# Interface edits in an antibody Fv designed against CheY

The target was the chemotaxis protein CheY from *Treponema pallidum*.

Target sequence (residues cited without a prefix): MISKQDFPTINDRVPAGQKPNGAPYRVLVVDDSMFVSKQIGQILTSEGYEVADTAVDGVDGVEKYKAMSPGVDLVTMDITMPKMDGITALEKILEFDKNAKVVIISALGKEELVKKALLLGAKNYIVKPLDRKKVLERIASVLK

Starting heavy (HC) and light (LC) chains, each numbered sequentially: VH: QVQLQESGPGLVKPSETLSLTCTVSGFSVTYSSWHWVRQAPGKGLEWLGVILNSEFKDYNTPFTSRLTISVDTSKNQFSLKLSSVTAADTAVYYCARNDRTAIEHWGQGTLVTVSS VL: EIVLTQSPDFQSVTPKEKVTITCRASQSVSSFLHWYQQKPDQSPKLLIKHTSTLESGIPSRFSGSGSGTDFTLTINSLEAEDAATYYCQQTYNLPLTFGQGTKLEIK

In silico complex, binder last:
Amino acid sequence: MISKQDFPTINDRVPAGQKPNGAPYRVLVVDDSMFVSKQIGQILTSEGYEVADTAVDGVDGVEKYKAMSPGVDLVTMDITMPKMDGITALEKILEFDKNAKVVIISALGKEELVKKALLLGAKNYIVKPLDRKKVLERIASVLK
Amino acid sequence: QVQLQESGPGLVKPSETLSLTCTVSGFSVTYSSWHWVRQAPGKGLEWLGVILNSEFKDYNTPFTSRLTISVDTSKNQFSLKLSSVTAADTAVYYCARNDRTAIEHWGQGTLVTVSS
Amino acid sequence: EIVLTQSPDFQSVTPKEKVTITCRASQSVSSFLHWYQQKPDQSPKLLIKHTSTLESGIPSRFSGSGSGTDFTLTINSLEAEDAATYYCQQTYNLPLTFGQGTKLEIK
């Protein structure tokens, strides 16, 4: 029981995912790929964010956002999904909560879809393949 | 609080390029949507174009061949260049920001006169 | 391109009266319709965003309603300071467009 108590400066760093009051920012991850959801989740938790839930499509995402509101600080939203795409889900979330913070996740080469999402009120975007540094930078920019 | 201020020459000769800069304070120009809107004397508001999150640009149809919007992140500025101007381009030019969909922050506006 | 047509172009109004300004879109803009006030020699000011949401600091006598293609700005009890030009704007499709404006004067 020696090593961790002897390094208080390591434990003094404030993770990017922590609110000023000490609680974690809570993120809803919406993606039809379990692999992508897991990647995003691992990146987020490594910096102190809480993954509040994951959703497998836009319908699931909208319903979970509504059920947890006002307990979601940010949504990551894939664009291309079955049943309801990310742009339609974005519209429905913003109709429900005008202050919702949505970051779009896009495949390379989908510029027009990203432009539409940003136009409709998405706060930022991330292009696959996921890069930890860029993901964290883009998410932090929305929460400041 | 976000503040925007237009700067640039108030007089431009026909056929030359109108060039304006918007200096942004209180928020990083890298993020959000940044617009140029103009208003000819006694006329309504005309949207010119936008740069979305430092990358995606879209211009109003009449301006697609003449308009360039760009961002300088090191100076926290975005700019407008409108080439081949005529007297019809005489207007007050506004820079503006939206955080969601509506334009909540406007610059003071700067009058640009196109005249010989 | 989505054309926004405001009605009326001009209205002279007695203080404390109710004023209604309409904005009709050439195709649906969902709820992505916003209202701005502009006084002479001033920048536009956001009044109402997303059809009906009052911007912070705007008096409660202003309200917005509508959906799809038909939208209304209402000033329930007009004040002298409300003399201005009013614009609707859509942000549903690029290019973004404004209505032609409605000028209100106080009698």

All structures and binding outcomes described here were computed, and none was measured experimentally.

1. For HC D99->E, in CDR-H3, the model expected binding to hold. Both aspartate and the longer glutamate formed a salt bridge with target K123, suggesting that this pairing tolerated the extra reach. LC H50 gained a hydrogen bond to K98, while HC N53 lost one to N124. The starting design remained the incumbent.

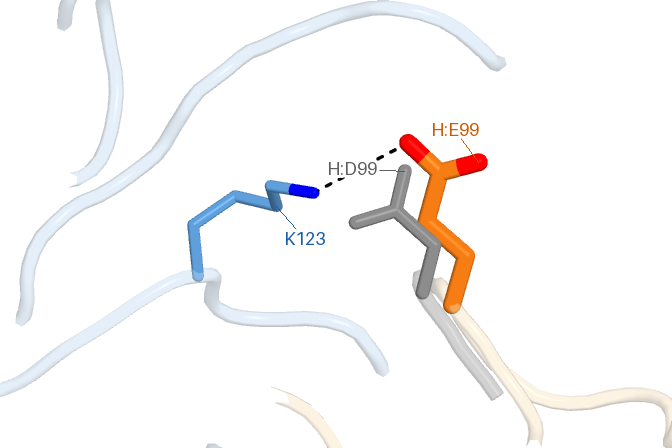
HC D99->E beside target K123, with the old side chain in gray, the new one in orange and the target residue in blue. In every panel, a dashed line is a polar contact in that particular model; the text counts only contacts that most of the models share.

2. When HC T101->W and LC T91->V were assessed together, the binder was predicted to fall far short of the incumbent. In CDR-H3, the tryptophan lay against target L94 and K98 instead of L120, while the CDR-L3 valine settled against L119. The HC D58 salt bridge to K115 disappeared, as did the HC N53 hydrogen bond to the K123 backbone. The large indole may have shifted the binder, although neither edit was tested alone.

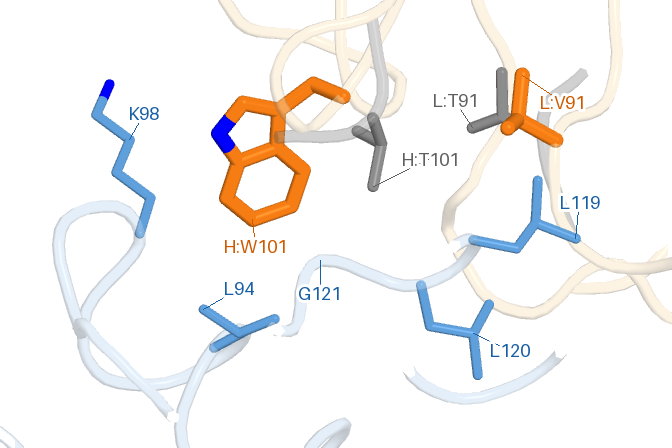
HC T101->W and LC T91->V with target L94, K98, L119, L120 and G121.

3. Where LC L94->F was made, in CDR-L3, predicted affinity climbed slightly. The leucine had rested on target L119; the phenylalanine kept that contact and also reached K115, while LC L96 came to lie against L119. The broader ring probably covered more of the nonpolar surface offered by the target leucine and the lysine's hydrocarbon stem. This design became the incumbent.

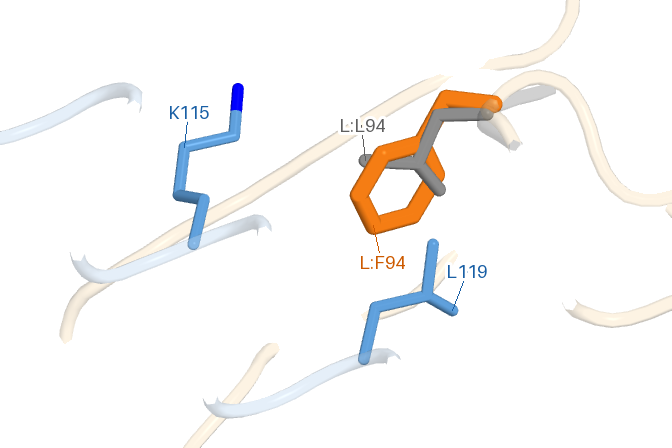
LC L94->F with target K115 and L119.

4. In the presence of HC E55->Y, in CDR-H2, modelled binding appeared unaffected. The glutamate had hydrogen-bonded to target Y125, whereas the tyrosine lay against E111 and bonded to it instead. The exchange of polar partners seemed roughly even, and the edit was not kept.

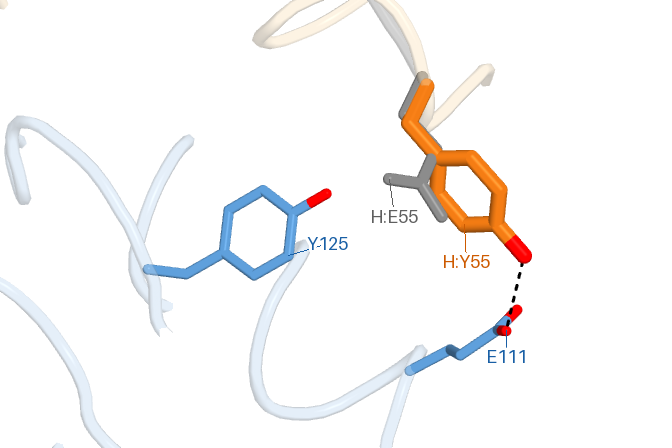
HC E55->Y with target E111 and Y125.

5. The HC R100->Y substitution, in CDR-H3, was neutral with respect to predicted affinity. The arginine had hydrogen-bonded to the target K98 backbone and touched N99, but had placed a positive charge near K123. Tyrosine removed that charge and leaned on K123, yet the backbone bond and the HC D99 salt bridge to K123 were lost. These losses may have cancelled any relief from repulsion, and the incumbent stood.

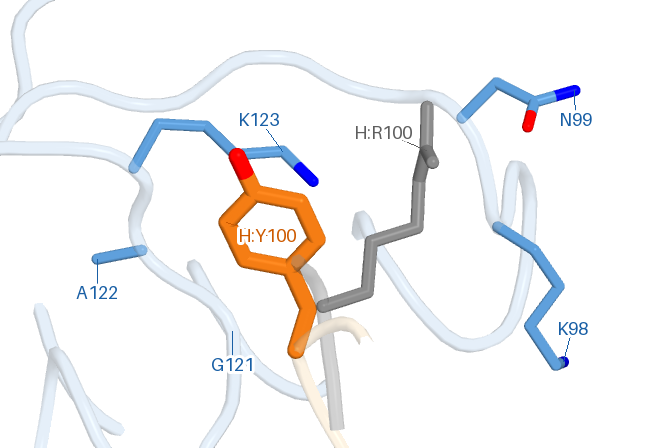
HC R100->Y with target K98, N99, G121, A122 and K123.

6. Should the binder carry HC Y31->W, HC F56->D and LC F94->W, its affinity was expected to fall steeply. HC F56, in CDR-H2, had nestled among target E111, V114, K115, L118 and Y125, of which aspartate retained only E111 and K115. HC W31 exchanged N124 for R138, and LC W94 kept L119 but lost K115. Replacing a ring on a hydrophobic patch with a carboxylate beside E111 was a plausible cause, but the round did not separate the edits. All were discarded.

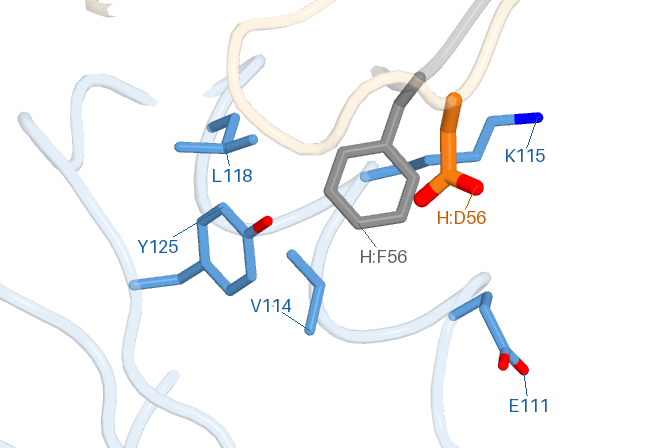
HC F56->D with target E111, V114, K115, L118 and Y125.

7. For LC Y92->W, in CDR-L3, the model expected little change in binding. Tryptophan preserved the contact with target L120 and the hydrogen bond from the binder's backbone to K116, and it also reached E91. Either aromatic side chain apparently served to cover the leucine, and the incumbent kept its tyrosine.

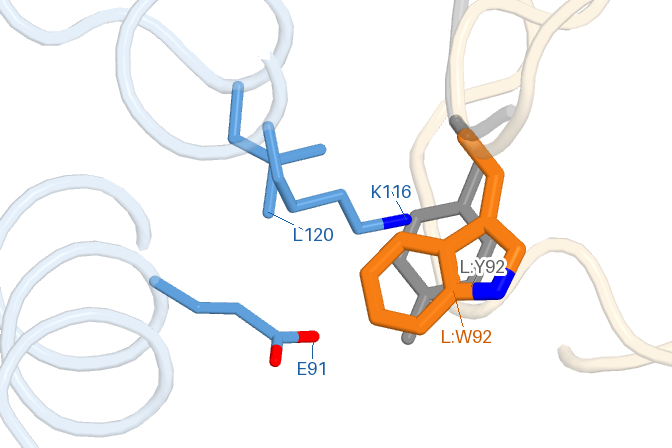
LC Y92->W with target E91, K116 and L120.

8. Assessed with HC D58->E and LC F32->Y, the binder was predicted to outperform the incumbent. In CDR-H2, the glutamate maintained the salt bridge to target K115, although it approached the like-charged E112. In CDR-L1, the tyrosine gave up contact with E91 but stayed against L120 and added a hydrogen bond to its backbone. A hydroxyl that anchored an existing nonpolar contact could explain the gain, but neither edit was isolated. Both were carried forward.

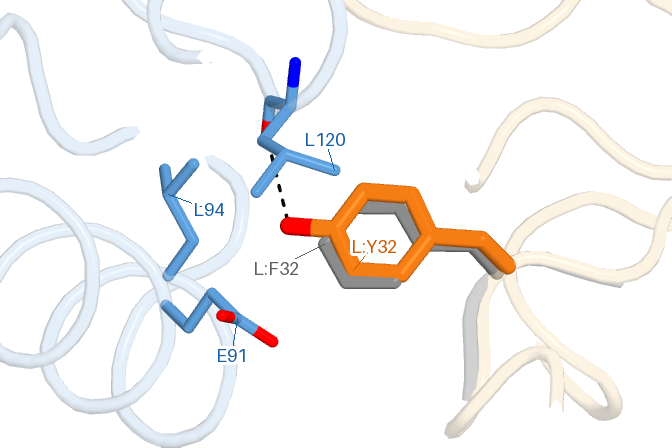
LC F32->Y with target E91, L94 and L120.

9. Where HC S33->N was made, in CDR-H1, computed affinity was preserved. The serine had made no lasting contact, and the asparagine only grazed target L118. HC Y31 gained a hydrogen bond to E137 and HC N53 met Y125, but these additions brought no evident benefit. The edit was not adopted in this round.

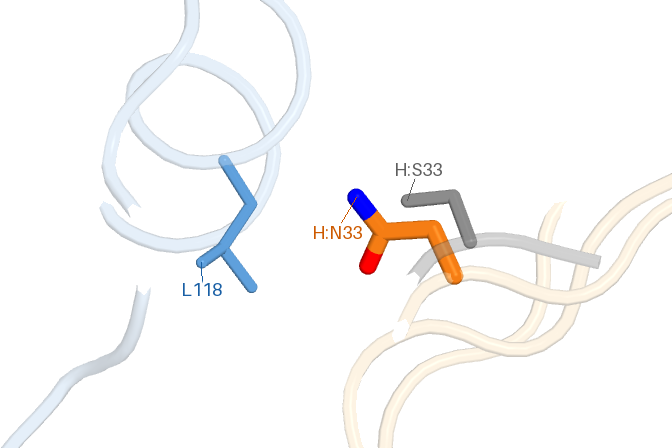
HC S33->N with target L118.

10. In the presence of HC S33->N, HC E104->G and LC N93->S, modelled binding appeared enhanced. HC N33 again grazed target L118, and HC position 104, in CDR-H3, had no stable partner before or after. In CDR-L3, the serine gave up the asparagine's hydrogen bond to K116. The contacts gained in round 9 returned, and HC E55 formed a salt bridge with R138 as HC D99 lost its own with K123. Contacts at the edited positions did not explain the improvement, which may have arisen from a change in loop placement. All three edits entered the incumbent.

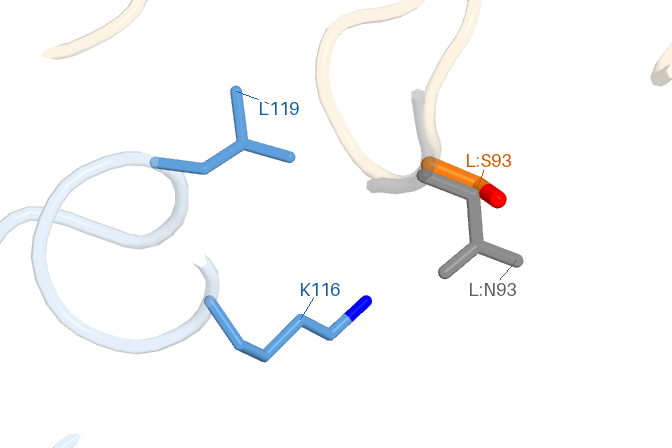
LC N93->S with target K116 and L119.

11. The HC Y31->S substitution, in CDR-H1, probably reduced predicted affinity. The tyrosine had spread across target N124, R138 and S141 and hydrogen-bonded to E137, whereas serine held no consistent contact. Although it retained a hydroxyl, serine presumably lacked the reach and surface of the ring. The incumbent was retained.

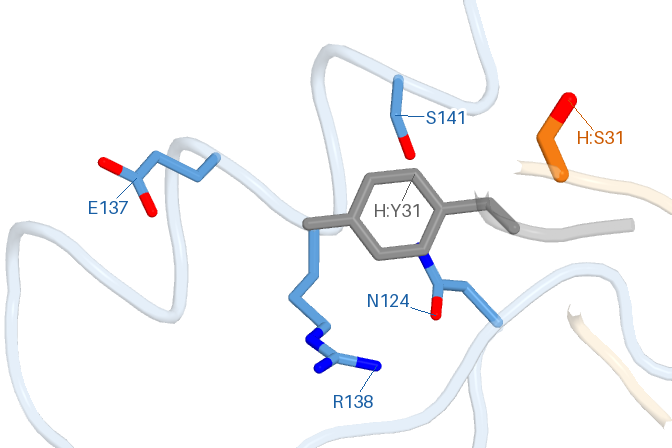
HC Y31->S with target N124, E137, R138 and S141.

12. Should the binder carry HC N53->W and LC Y92->A, its affinity was expected to drop sharply. The CDR-H2 asparagine had fitted against target L118 and Y125 while hydrogen-bonding to N124, and the tyrosine had covered L120. The variant could not be placed reliably on the target, so its contacts were unknown. Crowding at HC 53 and lost nonpolar cover at LC 92 were both possible causes, and neither edit was kept.

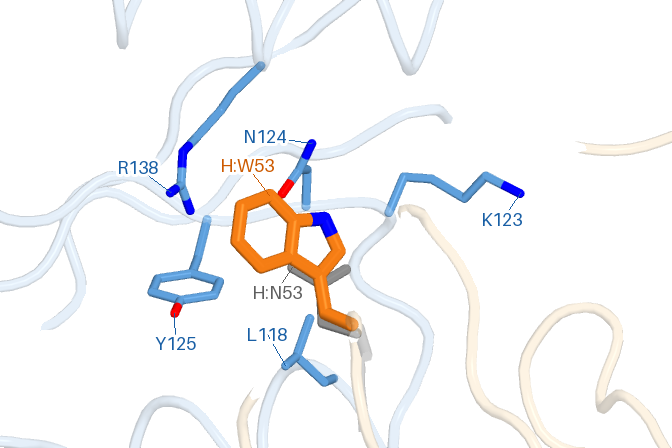
HC N53->W with target L118, K123, N124, Y125 and R138.

13. For HC K57->T, HC T101->D and LC S93->N, the model expected binding to hold steady. HC 57, in CDR-H2, bonded to target K115 through its own backbone, which threonine could still do. The aspartate lost the contact with L120, as might be expected of a charged group beside leucine, while the restored LC N93 regained its hydrogen bond to K116. HC R100 moved its hydrogen bond from the K98 backbone to that of A122. Gains and losses may have balanced, and the incumbent was unchanged.

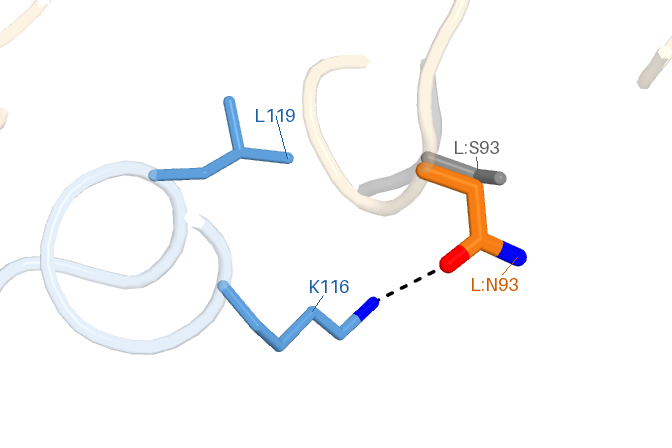
LC S93->N with target K116 and L119.

14. When HC L52->W was assessed, the binder was predicted to underperform the incumbent by a wide margin. This CDR-H2 leucine had rested against target K115, whereas the tryptophan met L118. CDR-H3 gained hydrogen bonds to G121 and K123, but HC Y31 lost its hold on N124, E137 and R138. The indole was probably too bulky to fit without displacing neighbouring loops, and the edit was rejected.

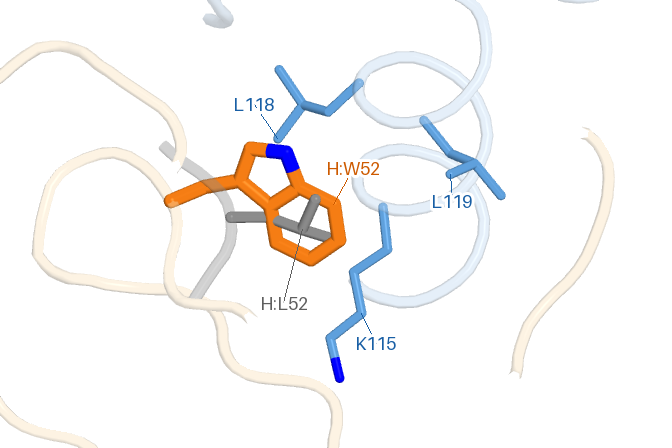
HC L52->W with target K115, L118 and L119.

The best design overall was the incumbent from round 10, carrying HC S33->N, HC D58->E, HC E104->G, LC F32->Y, LC N93->S and LC L94->F. It was predicted to bind far better than the starting design, and its interface was modelled with confidence.

Final sequence: VH: QVQLQESGPGLVKPSETLSLTCTVSGFSVTYSNWHWVRQAPGKGLEWLGVILNSEFKEYNTPFTSRLTISVDTSKNQFSLKLSSVTAADTAVYYCARNDRTAIGHWGQGTLVTVSS VL: EIVLTQSPDFQSVTPKEKVTITCRASQSVSSYLHWYQQKPDQSPKLLIKHTSTLESGIPSRFSGSGSGTDFTLTINSLEAEDAATYYCQQTYSFPLTFGQGTKLEIK

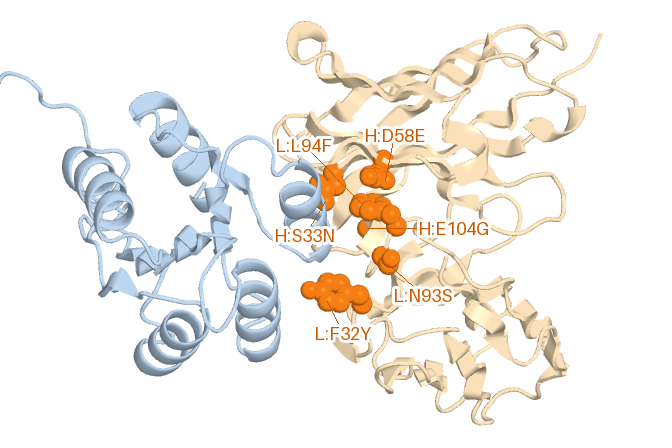
The final complex, with the target in pale blue, the binder in pale orange and the side chains that differ from the start as orange spheres.

Taken together, the predictions favored a binder that covered the nonpolar surface from target V114 to L120 with well-fitted side chains. These were aromatic rings at HC 56, LC 32, LC 92 and LC 94, and a leucine at HC 52. Around that core, the favored design placed an acid at HC 58 against K115, the LC Y32 hydroxyl at the L120 backbone and a compact amide at HC 53 beside N124. A tyrosine at HC 31, reaching E137 and R138, was probably preferable to a small residue. The polar contacts at HC 55, HC 99 and HC 100 were more forgiving of the replacements tried.

The clearest thing to avoid was tryptophan at HC 52. The predictions also disfavored designs with tryptophan at HC 53 or HC 101, aspartate at HC 56 or alanine at LC 92, although each of these was tried only alongside other edits.